The surface of TolA from Spongiibacteraceae covered by this nanobody was formed mainly by two helical stretches, where leucines and a tyrosine lay among glutamates and glutamines. It thus offered both nonpolar packing and acidic or polar partners. All structures and outcomes described here came from computation, and none was checked by experiment.

Target sequence: MVKPKPEVKPKPAPKPKPKPKGPTAEELRQKKAAEKAAEEAKQRALQEQIRKQQQEELAAALASEDAALEEAELVSSYEQLIAQLVTNNWSRPPSARNGMSVTVAIRTLPTGEIISASVVKGSGNEAFDQSALRAVKGLGEIAELGELAQQNRAAYERKFRHFQFKFEPTDLRR

Starting nanobody: EVQLVESGGGVVQPGGSLRLSCVASRINYELPLMAWYRQTPGNQRDWLATITLRGVTLYADSVKGRFTVSRDNAKNTVYLQMNSLRPEDTALYYCRDLINNYWGQGTLVTVSS

In silico complex, binder last:
Amino acid sequence: MVKPKPEVKPKPAPKPKPKPKGPTAEELRQKKAAEKAAEEAKQRALQEQIRKQQQEELAAALASEDAALEEAELVSSYEQLIAQLVTNNWSRPPSARNGMSVTVAIRTLPTGEIISASVVKGSGNEAFDQSALRAVKGLGEIAELGELAQQNRAAYERKFRHFQFKFEPTDLRR
Amino acid sequence: EVQLVESGGGVVQPGGSLRLSCVASRINYELPLMAWYRQTPGNQRDWLATITLRGVTLYADSVKGRFTVSRDNAKNTVYLQMNSLRPEDTALYYCRDLINNYWGQGTLVTVSS
């Protein structure tokens, strides 16, 4: 026998509070417009930042290329000078001919002093190679590298503290 | 900051001679490893001669025997003596500090009959 459940008297529905009105159609359009404007401002700021970075990268690349060209001209001028100094100090062996070349590794100090020299690629002629090595070592110093070290130490350190020099005399009588 | 100034350019007949000079504008700047170049319109600058502080000289084959580079360190001046001038020597001539990469404005040499 099921006991009758007591009926629970429904509580009076609470009086509805006035709900805050949801945003009007104009307020929604204004919010969307503000969000769109903020996003567009972000995109413009990002585009401006990218454009400025690209301009800075281009300017840096052009400056770096100019510096590399200037250093290559400096190196070429010193290579020509060193070739003349070595040639002037060279005792030509009887077997020397135009077209012979030897590459010598040279180490220096910022004073221009030569502290070591060795053959790294020979000509195939031992007398020629040894004569060139003696001419290089016999200089004792390259005073013009000492001058470079005093006036542009960074270029000296990058290019002439330890370098390879190709000796290829072209003024030989046949 | 350092301004090199060439002078001595002018008009000369073929076979003539000119002596160019190069000085620096700044006190306490001594000319170091120096070179002479020339340029014709529409072409790159051509290297002609180099001189070290101690007077060691190098020459391009095109001017060897006709041009002589020299210096007077007491006057802080480098010279280019140009002899046996030819029409093809007509150009704007520059001196250059090869260590610091300073250039002059150039001096014009015209060789014409």

Residues were numbered sequentially along each chain, not by an antibody scheme. Every replacement was made in the nanobody, and each mutant was compared with the reference, the best design up to that point.

The first mutant combined Leu33→Trp in CDR1 with Ile99→Val in CDR3. Leu33 had rested against target Tyr78 and made a backbone hydrogen bond to Glu147, while Ile99 had contacted target Glu147, Leu148 and Gln151. The pair was predicted to impair binding. No reliable pose emerged, and crowding by tryptophan could not be separated from a loss of packing by the shorter valine.

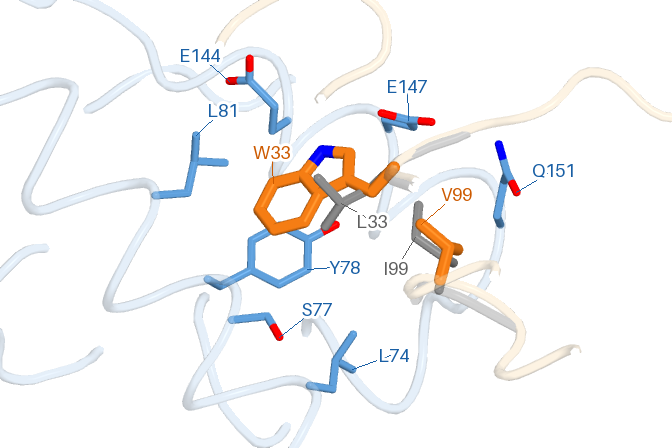
Leu33→Trp and Ile99→Val overlaid on the reference pose, with old side chains in gray, new ones in orange and target residues, including Tyr78, Glu147 and Gln151, in blue. The close-ups each come from a single predicted structure, whose polar contacts are dashed; the text counts only contacts that most of the models share.

Arg54→Tyr and Leu58→Phe were made together in CDR2, where Arg54 had touched target Ala143 and Leu58 had lain across target Gln80, Leu81 and Gln84. This mutant scored below the reference and could not be placed with confidence. Either the loss of positive charge near an acidic surface or the added aromatic bulk could have been responsible.

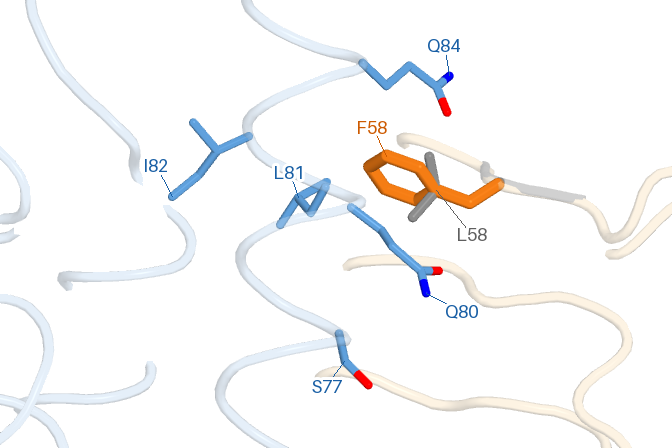
Leu58→Phe overlaid on the reference pose, near target Gln80, Leu81 and Gln84.

Leu33→Pro changed only the residue facing target Tyr78. The result was a poorer predicted binder with an uncertain pose. Proline lacks leucine's reach and restricts the backbone, either of which might have disturbed this contact.

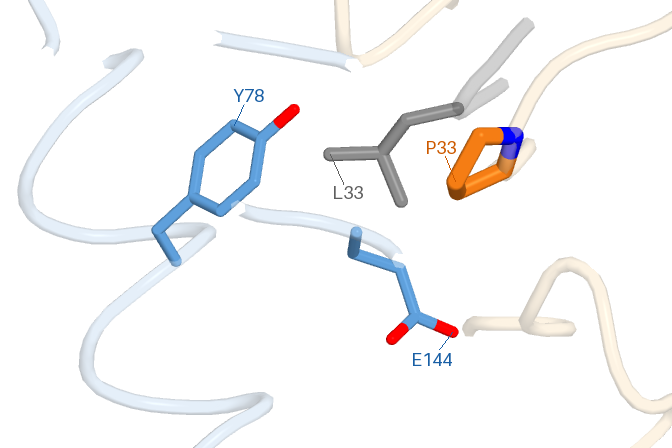
Leu33→Pro with target Tyr78 and Glu144.

Thr57→Val in CDR2 was paired with Arg96→Met in CDR3. Thr57 had formed a backbone hydrogen bond to target Gln84, and Arg96 a salt bridge with target Glu73. Together the replacements were predicted to destabilize the complex, and no dependable pose was found. Methionine cannot form a salt bridge, which offered a plausible cause, although neither replacement was tried alone.

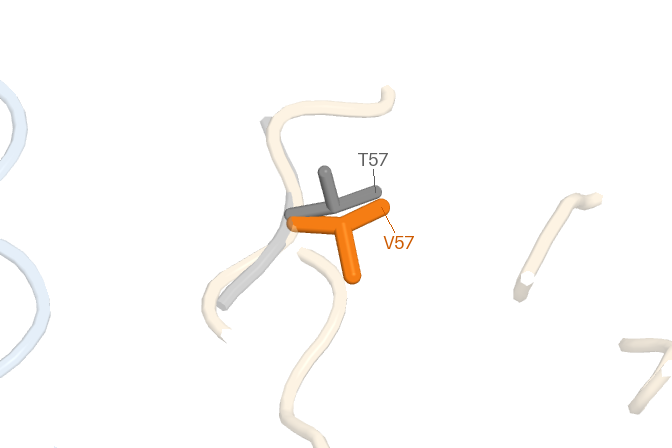
Thr57→Val overlaid on the reference pose, with no target residue near enough to be drawn.

Leu33→His put a polar ring in place of the leucine beside target Tyr78. The modelled interface deteriorated. The new contacts could not be assigned reliably, but histidine may have matched the tyrosine surface less well than a flexible aliphatic side chain.

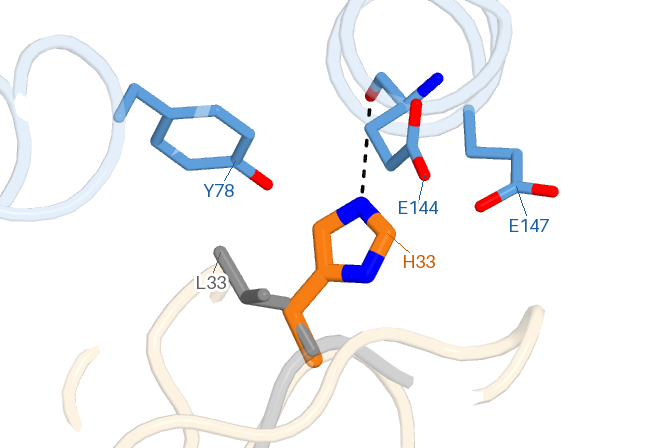
Leu33→His with target Tyr78, Glu144 and Glu147.

Arg54→Asn shortened and neutralized the side chain that had lain against target Ala143. It scored below the reference, which was still the starting design. The pose was uncertain, but with several target glutamates nearby, arginine's charge and length were probably useful.

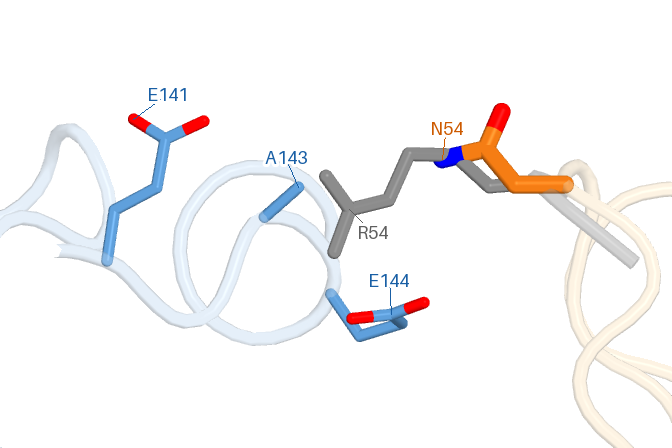
Arg54→Asn with target Glu141, Ala143 and Glu144.

Glu30→Asp in CDR1 came with Asn100→Leu in CDR3. Glu30 had made no persistent contact, whereas Asn100 had hydrogen-bonded to target Gln151. The mutant was a better predicted binder and became the reference. Asp30 likewise had no steady partner, and Leu100 only grazed Gln151. The contacts therefore did not explain the gain, and neither replacement could be credited alone.

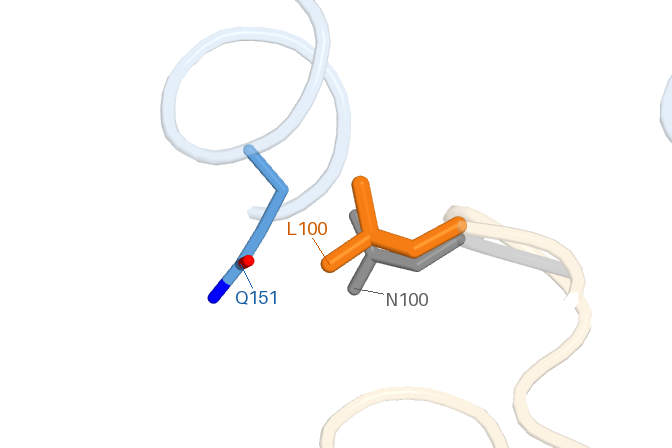
Asn100→Leu with target Gln151.

Thr57→Ala and Leu58→Thr reduced the size of adjacent CDR2 residues. The former had bonded through its backbone to target Gln84, and the latter had covered Gln80, Leu81 and Gln84. Predicted binding was about the same, and the pair was not kept. The nanobody adopted a different pose, however, in which Ala57 had no lasting contact and Thr58 brushed target Leu74 and Gln151. The similar outcome thus did not show that Leu58 was dispensable in the original arrangement.

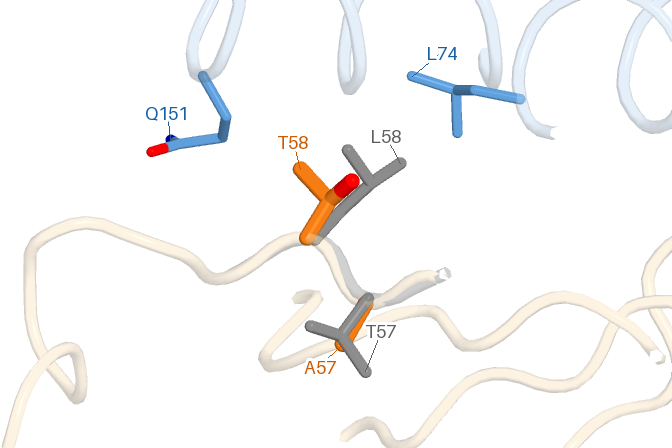
Thr57→Ala and Leu58→Thr with target Leu74 and Gln151, the reference nanobody overlaid on the mutant's pose.

Leu53→Lys introduced a positive charge at a CDR2 position that had leaned on target Glu147. It was predicted to improve binding greatly and was carried forward. Lys53 kept the contact with Glu147, and its neighbour Arg54 gained a salt bridge with target Glu144. Lysine can pack with its hydrocarbon stem while offering a charged tip, which probably suited this acidic patch better than leucine, even without a salt bridge of its own.

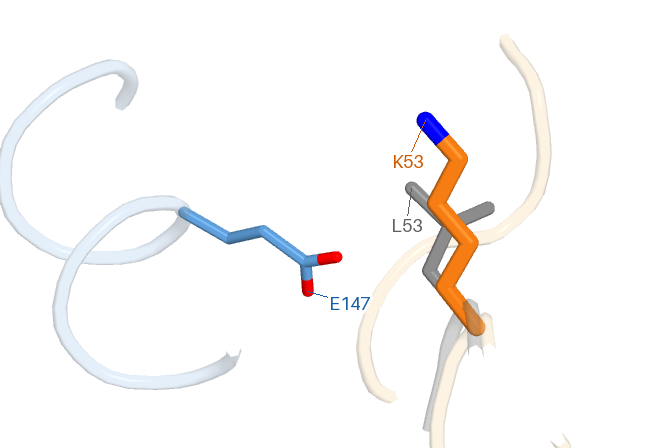
Leu53→Lys with target Glu147.

Leu33→Gly removed the side chain resting on target Tyr78. This mutant scored far below the reference and gave no trustworthy pose. Lost nonpolar packing, perhaps with a looser backbone, was the likely cause. Taken with the tryptophan, proline and histidine mutants, it suggested that leucine's size and shape both mattered.

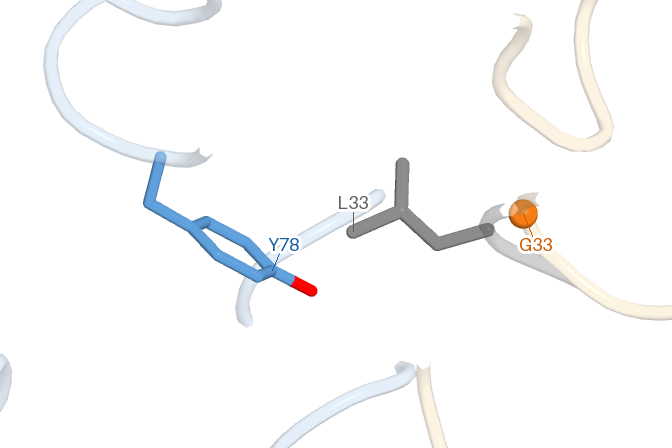
Leu33→Gly overlaid on the reference pose, beside target Tyr78.

Pro32→Val altered a CDR1 residue that had only skimmed target Glu147 and Gln151. The modelled interface improved, and this mutant became the reference. Val32 sat more fully against both residues, suggesting that its branched side chain filled space that the proline ring had left open.

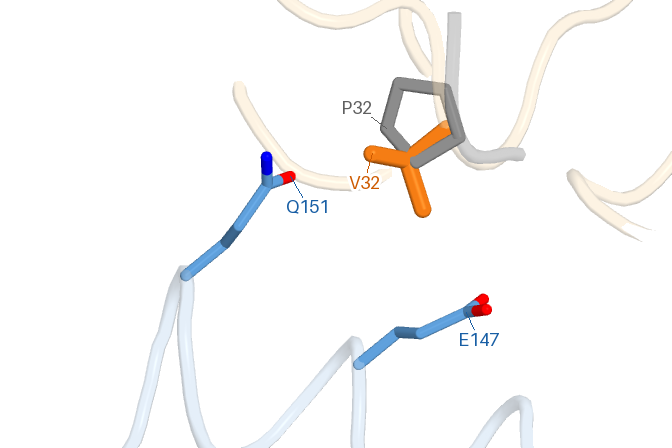
Pro32→Val with target Glu147 and Gln151.

Thr57→Ala was then made alone, at the position hydrogen-bonded to target Gln84. The mutant scored about level with the reference, and threonine was retained. Ala57 made the same bond, presumably because it depended on the backbone and not the side chain. This also pointed to Leu58→Thr as the likelier cause of the earlier change of pose, although the reference had changed in between.

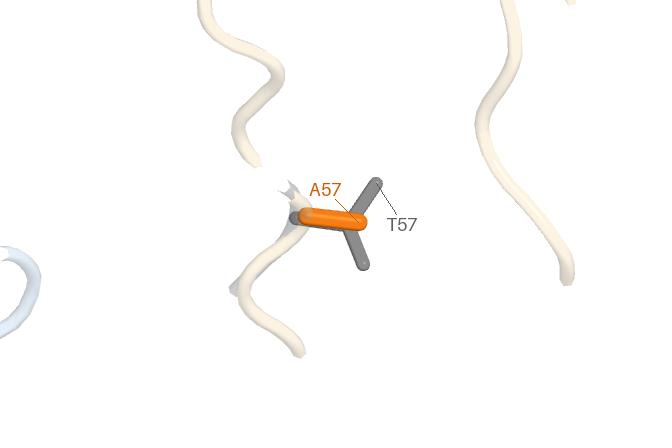
Thr57→Ala, with no target residue near enough to be drawn.

Arg54→His replaced the salt-bridge partner of target Glu144. It was predicted to destabilize the complex. His54 contacted target Ala143, Glu144 and Glu147 and hydrogen-bonded to the last, but the salt bridge was gone, and nanobody Val56 lost its packing against target Leu85. The new contacts of a largely neutral histidine apparently did not make up for these losses.

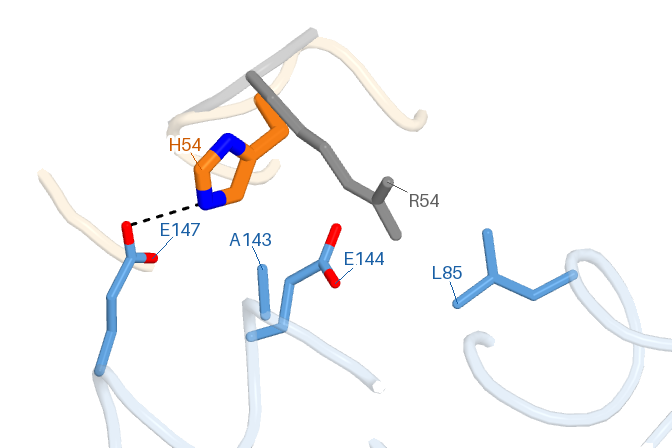
Arg54→His with target Leu85, Ala143, Glu144 and Glu147.

Arg54→Trp exchanged the same partner of target Glu144 for a large aromatic residue. The mutant was a far poorer predicted binder. Trp54 lay against target Ala143, Glu144 and Glu147, but nanobody Val32 lost its packing with Gln151, and Lys53 with Glu147. Nanobody Asp30 also came close to the like-charged Glu147. Beyond removing the salt bridge, the bulky ring seemed to have unsettled the neighbouring contacts.

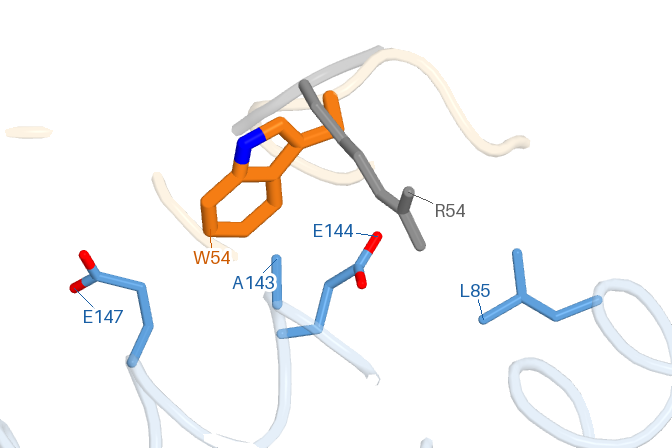
Arg54→Trp with target Leu85, Ala143, Glu144 and Glu147.

Asn101→Thr changed a CDR3 residue that had hydrogen-bonded to target Glu70. Predicted binding was essentially unchanged, and asparagine was kept. Thr101 rested against Glu70 without the hydrogen bond, implying that simple packing served about as well there.

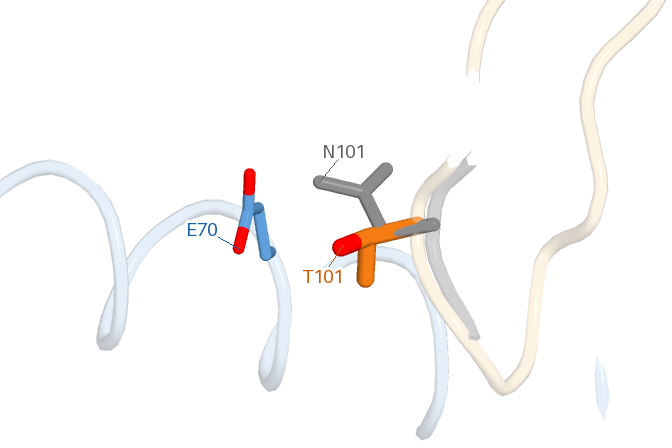
Asn101→Thr with target Glu70.

The best design overall carried Glu30→Asp, Pro32→Val, Leu53→Lys and Asn100→Leu. It was a far better predicted binder than the starting nanobody, and its interface was modelled with confidence.

Final nanobody: EVQLVESGGGVVQPGGSLRLSCVASRINYDLVLMAWYRQTPGNQRDWLATITKRGVTLYADSVKGRFTVSRDNAKNTVYLQMNSLRPEDTALYYCRDLILNYWGQGTLVTVSS

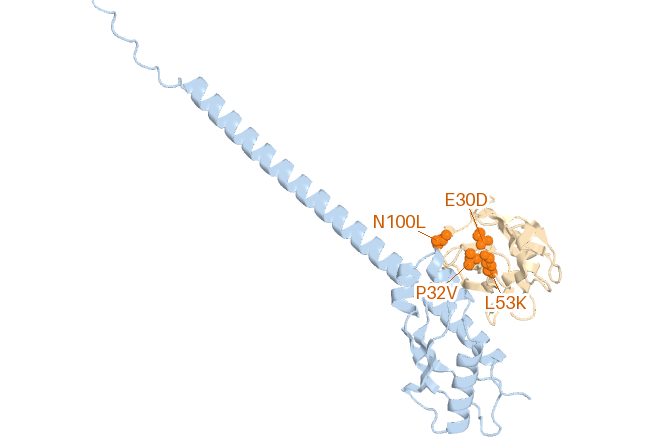
The whole final complex, with the target in pale blue, the nanobody in pale orange and the side chains that differ from the start as orange spheres.

Overall, the predictions favored a binder that met the target's acidic patch at Glu144 and Glu147 with long, positively charged side chains, here Lys53 and Arg54. They also favored aliphatic residues in CDR1, with Leu33 against target Tyr78 and Val32 against target Glu147 and Gln151. Nanobody Thr52, Val56 and Leu58 covered the helix around target Leu81, Ile99 met target Leu148 and Gln151, and Arg96 paired with target Glu73, although none of these was varied alone. Position 57 tolerated alanine and position 101 threonine, while the joint benefit of Asp30 and Leu100 remained unexplained. The changes to avoid, by these predictions, were exchanging Leu33 for glycine or a ring-shaped residue and giving up the charge at position 54, especially for tryptophan, even when the new side chain touched more of the target.